The surface of the dirigent protein covered by this binder consists almost entirely of loops, in which aromatic side chains lie among small polar residues, prolines and cysteines. The binder was a 94-residue minibinder of two helices. Every structure and every effect on binding described here was predicted by computation rather than measured.

Target sequence: MFASIITTTLFFWTISVTISLRPLFINQQTTFSERRSLITFDDITNTTDTPGVPVPSNYGGLNWENVLVLNGLNFSNPGTGYRTGVVSPPYLAFNGYGSPMTIESATASTLFTAHSFYSCAVWYDNITLAMVGSRSGTILFTKTVSLFIQNRTLVELNWPRIDSIHLTSICDWCCDAKHFTMDNLVVTF

Starting binder sequence: SLEEEIELLKRRLKALRRAYRNVKQFYDNRVKLLENKIEDLANAEDADSPEGRREKRKYQRYLKTFKKNMGRELKRLKKKIKEMEKELKELEAQ

Modelled complex:
């Protein structure tokens, strides 16, 4: 009788320990040692007014030049890449005035890996997106992709140990509105 | 080849016309939104207060600047479309 009770208690203790390992997944899934970041722009307050809201400095550990955020789901023309380009609803980033975008480490001498992001052309179908990855002013990587209004493009970079990305939309036959979108930028510090 | 050049120009013209349609729709919708906001402020209970007048003037100036800036973009798009239509017509006549 005593041996049976003790055995049952020990068995339930092992089961309880296994069950109590349910994760407070927020704390364990963050994997702080890797410093992986998914940048969705969804916690930046956006006005309903044009021309969007600048991405703040030191956002996601990065500094952002000529990068604005708007609500793509509520954009008044659903036939544009602002609507199509939303991956994590409701916000996405875009290049102001159709001009080049720059993304850099917010902390001096800090390097990162740029993994990927999703992108659309906004107004003109089949524009070229030219991208340059650099470290301390030295160009290390280049990539070009074609962008479309009706399809998101997954841009895969996997550029290690950079401190800057420069993105330029190219369309020699377009007018000035050479906007493109960015959502779900994945980097590792 | 001439045929390849004509086809390329046709594709670009289609893209420019789509861009014009989308920018025009955005312009018209935003103008209507701002005009409605200005009307709401004009009819508000505090319309004659200093704060009410200041808020209305803010949106009136924004509407004026928006029309000027986006109107210029629409004119440039329309001009580019007309220039490309002329170029296409000239190539097709060869």
């Amino acid at each position: 009788m005593f041996a049976s009770i003790i055995t049952t208690t020990l068995f339930f203790w092992t089961i309880s320990v296994t069950i109590s390992l349910r994760p407070l997944f927020i704390n364990q899934q963050t994997t702080f040692s890797e410093r992986r970041s998914l940048i969705t722009f969804d916690d930046i307050t956006n006005t309903t007014d044009t021309p969007g809201v600048p991405v703040p400095s030191n956002y996601g550990g990065l500094n952002w030049e000529n990068v604005l955020v708007l609500n793509g789901l509520n954009f008044s023309n659903p036939g544009t890449g602002y609507r199509t380009g939303v991956v994590s609803p409701p916000y996405l980033a875009f290049n102001g005035y159709g001009s080049p975008m720059t993304i850099e480490s917010a902390t001096a001498s800090t390097l990162f890996t740029a993994h990927s992001f999703y992108s659309c052309a906004v107004w003109y179908d089949n524009i070229t997106l030219a991208m340059v990855g650099s470290r301390s002013g030295t160009i290390l990587f280049t990539k070009t992709v074609s962008l479309f209004i009706q399809n998101r493009t997954l841009v895969e970079l996997n550029w290690p140990r950079i401190d800057s990305i420069h993105l330029t939309s190219i369309c020699d036959w377009c007018c000035d509105a050479k906007h493109f979108t960015m959502d779900n930028l994945v980097v590792t510090f | 080849s001439l045929e390849e050049e004509i086809e390329l120009l046709k594709r670009r013209l289609k893209a420019l016309r789509r861009a014009y349609r989308n920018v025009k729709q955005f312009y018209d919708n935003r103008v209507k939104l701002l005009e409605n906001k200005i009307e709401d402020l004009a009819n508000a209970e505090d319309a004659d207060s200093p704060e009410g007048r200041r808020e209305k003037r803010k949106y009136q100036r924004y509407l004026k600047t928006f029309k000027k800036n986006m109107g210029r973009e629409l004119k440039r798009l329309k001009k580019k479309i007309k220039e490309m239509e002329k170029e296409l017509k000239e190539l097709e006549a060869q």

Each round mutated the best design so far, called the baseline, and was judged against it.

Round 1 put aspartate in place of the binder's Gln25 and glutamate in place of Arg76, and predicted binding was weaker than the baseline's. Gln25, on helix 1, had only grazed target Asn77, whereas Arg76, on helix 2, had formed a salt bridge with target Asp176. The variant could not be placed reliably. Turning that attraction into repulsion was a plausible cause, although neither mutation was tested alone.

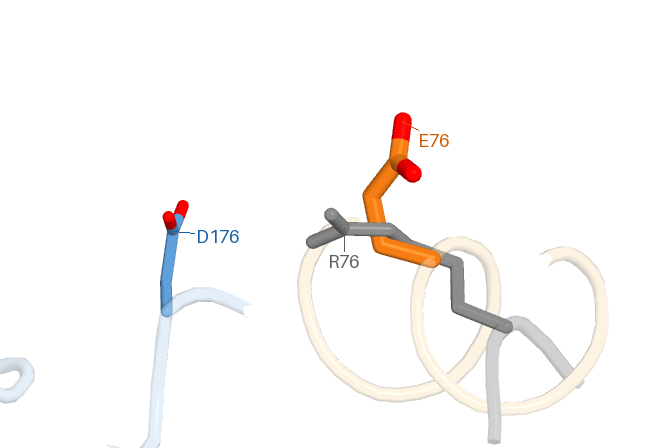
Glutamate in place of Arg76 near target Asp176, with the old side chain gray, the new one orange and the target's residues blue. Only one of the repeated predictions is pictured each time, with dashes for its possible hydrogen bonds; the description keeps to bonds found in a majority of the models.

In round 2, lysines in place of Tyr62 and Arg72 probably left the binder holding the target less tightly. Neither helix 2 residue had made a steady contact, and the variant had no dependable binding position, so the contacts did not explain the loss.

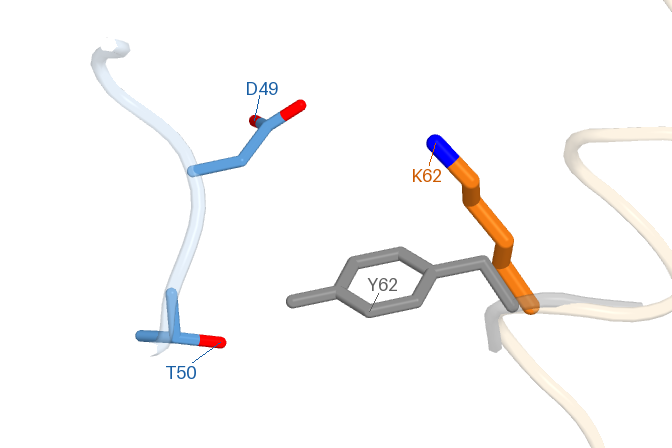
Lysine in place of Tyr62, overlaid on the earlier pose, with target Asp49 and Thr50.

In round 3, leucine in place of Ala19 made for a weaker predicted binder. This helix 1 alanine had rested against target Tyr124, and with leucine no convincing complex emerged. The space beside the ring may have been too shallow for a larger side chain.

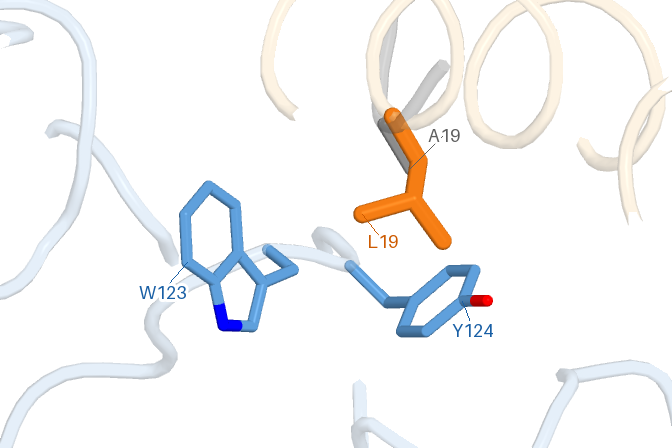
Leucine in place of Ala19, overlaid on the earlier pose, with target Trp123 and Tyr124.

Once round 4 put arginine in place of Asn69 and methionine in place of Glu73, the binder was expected to grip far more tightly. On helix 2, Asn69 had lacked a steady partner, and Glu73 had held its negative charge close to that of target Asp176. Arg69 now lay against target Tyr97, while Met73 nestled among target Tyr97, Asp176, Ala177 and His179. Relief of repulsion and added packing probably both contributed, and the pair entered the baseline.

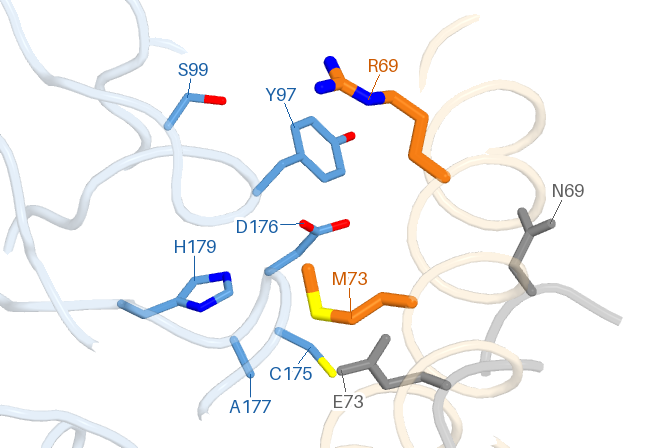
Arginine in place of Asn69 and methionine in place of Glu73, with target Tyr97, Asp176, Ala177 and His179.

For predicted binding, round 5's arginine in place of Met73 was a large step backward. Methionine's fit against the target's Tyr97 and Asp176 loop gave way to an uncertain pose. A positive charge might seem suited to Asp176, but the site apparently could not accommodate arginine's bulky, strongly hydrated tip.

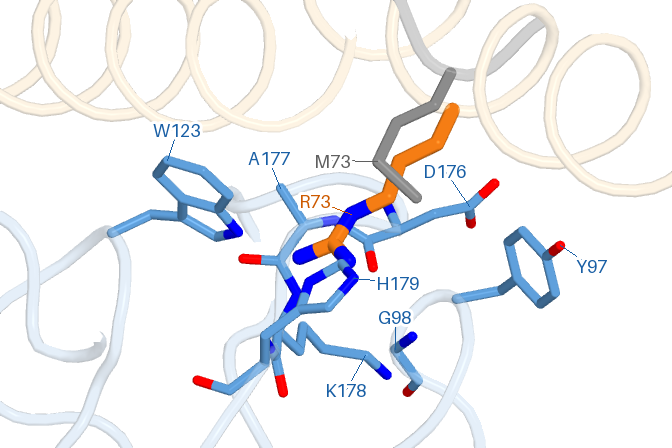
Arginine in place of Met73, overlaid on the earlier pose, with target Tyr97, Asp176, Lys178 and His179.

Round 6 put isoleucine in place of Leu16 and arginine in place of Tyr62, and computed binding was stronger than the baseline's. Leu16 had touched target Tyr124 and Trp173, whereas Ile16 kept only Tyr124. Tyr62, which in this baseline hydrogen-bonded to the backbone of target Gly52, gave way to an arginine that merely brushed target Val53. These sparser contacts did not account for the gain. Both mutations were carried forward.

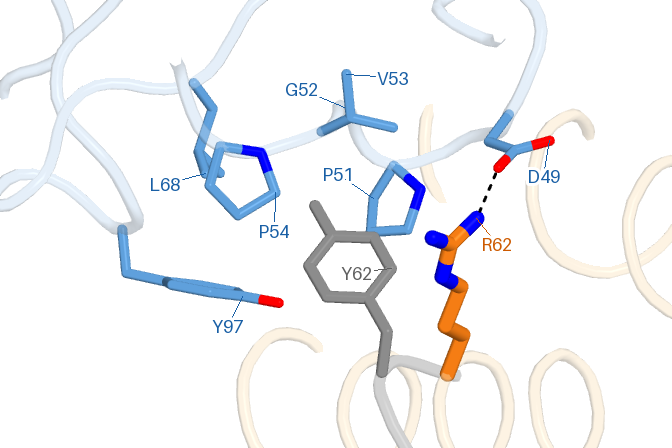
Arginine in place of Tyr62, with target Pro51, Gly52 and Val53.

In round 7, aspartate in place of Asn22 and glutamate in place of Arg62 left the binder, by prediction, attached far less tightly. Asn22 had lain against target Thr80 and Trp123, while Arg62 had skimmed target Val53. No trustworthy arrangement was found for the variant. Burying a carboxylate beside tryptophan could be costly, but the charge reversal at position 62 may also have mattered.

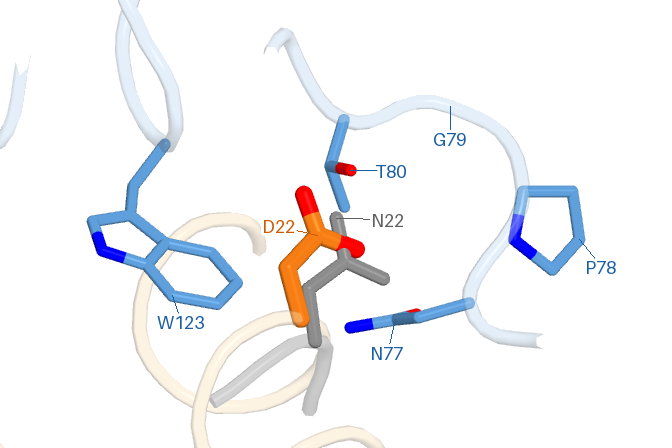
Aspartate in place of Asn22, overlaid on the earlier pose, with target Asn77, Thr80 and Trp123.

In round 8, serine in place of Arg30 gave a stronger predicted binder and a new baseline. The helix 1 arginine had leaned on target Thr50; serine hydrogen-bonded to it and touched target Pro51. The binder's Phe26 exchanged target Leu70 for Thr50 and Pro51, and its Arg69 gained a hydrogen bond to target Ser99. The small hydroxyl side chain may have let the helix settle closer to the loop.

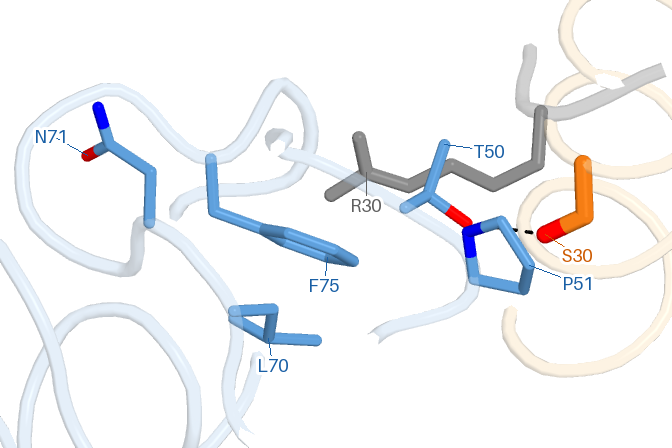
Serine in place of Arg30, with target Thr50, Pro51 and Leu70.

Once round 9 put methionine in place of Ser30 and asparagine in place of Arg69, the binder was expected to grip more loosely. Met30 touched target Thr50 and Pro51 but lacked serine's hydrogen bond. Asn69 stayed against target Tyr97 and hydrogen-bonded to it instead of Ser99. The binder's Arg18 also lost target Gly79, and its Asn22 lost Asn77 and Thr80, suggesting that one or both mutations had shifted helix 1.

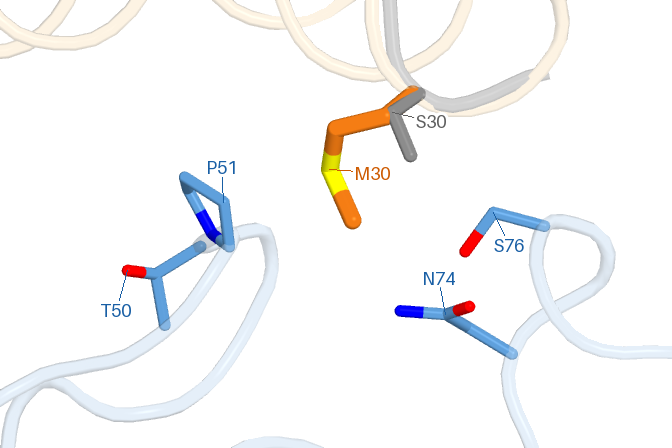
Methionine in place of Ser30, with the old binder overlaid on the new pose, near target Thr50 and Pro51.

In predicted binding, round 10's lysines in place of Arg18 and Arg69 were neither a gain nor a loss, and the baseline stood. Lys18 gave up arginine's hydrogen bond to the backbone of target Gly79. Lys69 lost the bond to target Ser99 but still lay along Tyr97, as its long hydrocarbon stem allowed. Neither hydrogen bond appeared essential.

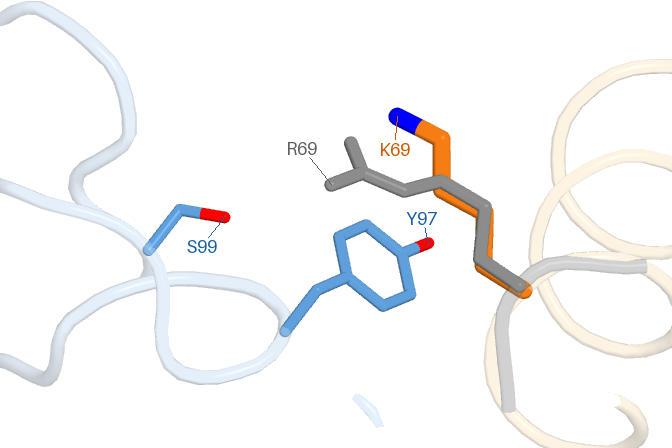
Lysine in place of Arg69, with target Tyr97 and Ser99.

Round 11 put glycine in place of Asn22, and modelled binding was roughly equivalent to the baseline's. Asn22 had hydrogen-bonded to target Asn77 and touched Thr80 and Trp123. Glycine scarcely reached Asn77 and Trp123, and the binder's Gln25 lost its own bond to Asn77. Such polar contacts may gain little over bonds to water. Asn22 was retained.

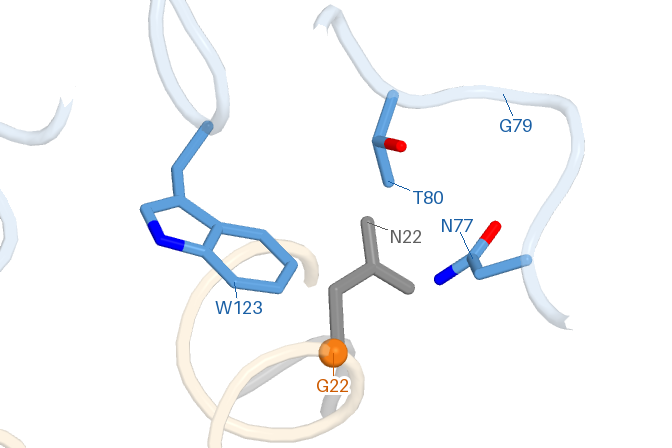
Glycine in place of Asn22, with target Asn77, Thr80 and Trp123.

In round 12, phenylalanine in place of Ile16 and isoleucine in place of Thr65 were predicted to leave the binder less tightly bound. Phe16 reached beyond target Tyr124 to Trp173 and Cys174, while position 65 still only grazed target Tyr97. However, the binder's Phe26 and Ser30 lost their respective packing and hydrogen bond with target Thr50, and its Phe66 left Pro51. The larger ring may have levered those distant contacts apart, although it was not tested alone.

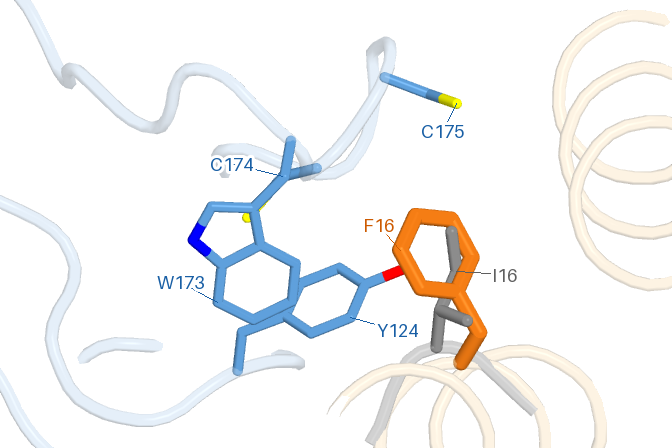
Phenylalanine in place of Ile16, with target Tyr124, Trp173 and Cys174.

In round 13, tryptophan in place of Ile16 and proline in place of Phe26 produced a far weaker predicted binder. Ile16 had met target Tyr124, and Phe26 had sat among target Thr50, Pro51, Phe75, Tyr82 and Trp123. The variant found no well-defined position. Proline removed that ring and probably distorted helix 1, while tryptophan may have added crowding.

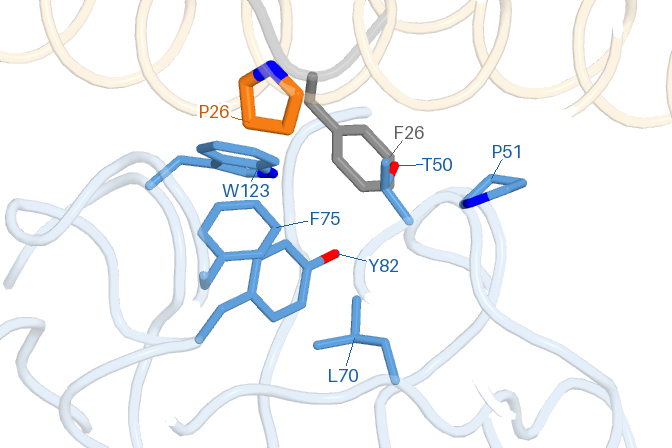
Proline in place of Phe26, overlaid on the earlier pose, with target Pro51, Phe75, Tyr82 and Trp123.

Once round 14 put arginine in place of Leu33 and glutamine in place of Met73, the binder was expected to grip about as tightly as the baseline. Leu33 had hardly met target Thr50, whereas Arg33 formed a salt bridge with target Asp49. Gln73 packed less widely than methionine, touching target Asp176 and hydrogen-bonding to the backbone of Tyr97, and the binder's Arg76 lost target Cys175. Gains and losses may have cancelled, and neither mutation was kept.

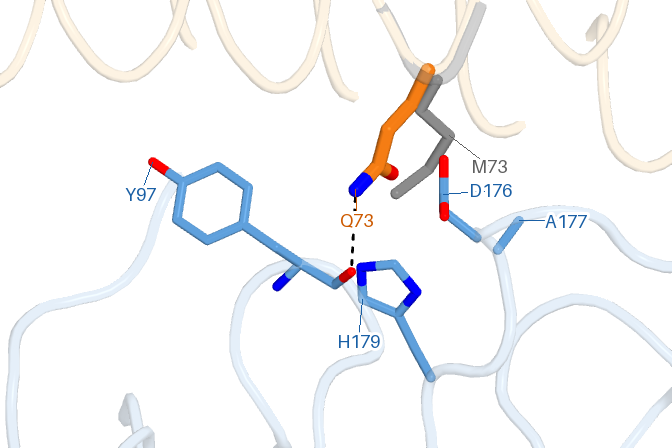
Glutamine in place of Met73, with target Tyr97, Asp176, Ala177 and His179.

For computed binding, round 15's glutamate in place of Leu33 and arginine in place of Thr65 were neither an advance nor a setback. Glu33 brushed target Thr48 as well as Thr50, and Arg65, like threonine, only skimmed target Tyr97. Both positions seemed peripheral, and the baseline was unchanged.

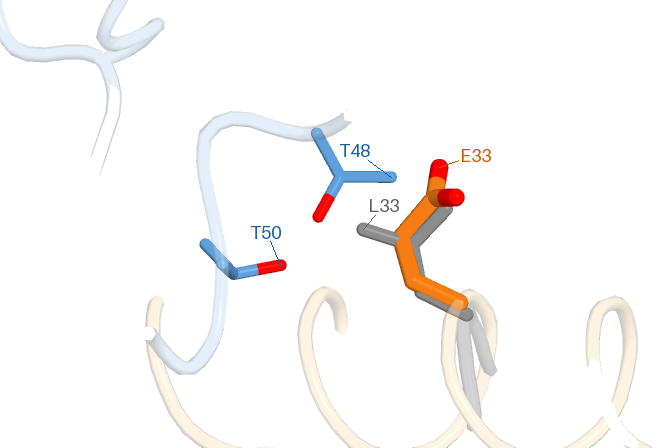
Glutamate in place of Leu33, with target Thr48 and Thr50.

Round 16 put lysine in place of Arg76 and arginine in place of Lys80, and predicted binding about matched the baseline's. Lys76 preserved the salt bridge to target Asp176 and the contact with Cys175, while Arg80 kept target Cys175 but lost Trp173. Either positive residue apparently served, and the exchange was not adopted.

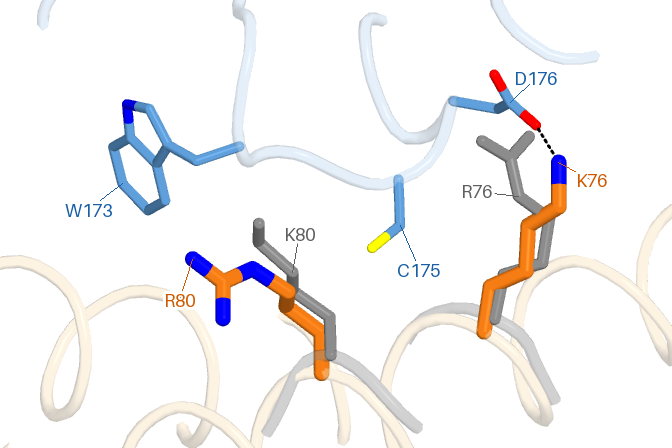
Lysine in place of Arg76 and arginine in place of Lys80, with target Trp173, Cys175 and Asp176.

The best design was therefore that of round 8, which carried Ile16, Ser30, Arg62, Arg69 and Met73 and was predicted to bind far better than the start.

Final binder sequence: SLEEEIELLKRRLKAIRRAYRNVKQFYDNSVKLLENKIEDLANAEDADSPEGRREKRKYQRRLKTFKKRMGRMLKRLKKKIKEMEKELKELEAQ

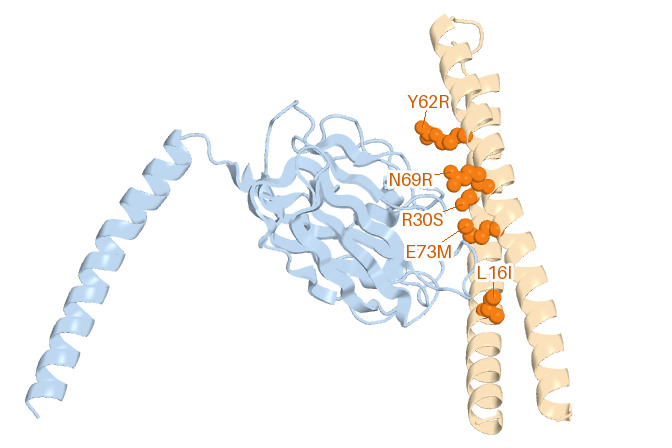
The final complex, with the target pale blue, the binder pale orange and the side chains that differ from the start as orange spheres.

On the binder's helix 1, the predictions favored phenylalanine at 26 within the target's aromatic cluster, a small hydrogen-bonding residue at 30 beside target Thr50, and alanine at 19 and a moderate aliphatic residue at 16 against target Tyr124. On helix 2, they favored a long arginine or lysine at 69 along target Tyr97, a flexible, uncharged residue at 73, and a positive charge at 76 facing target Asp176. Binder positions 18, 33 and 80 appeared tolerant, and 22 accepted glycine. The predictions disfavored leucine at 19 and arginine at 73. Less certainly, because those mutations came in pairs, they also disfavored acidic residues at 22, 73 and 76, large rings at 16 and proline at 26.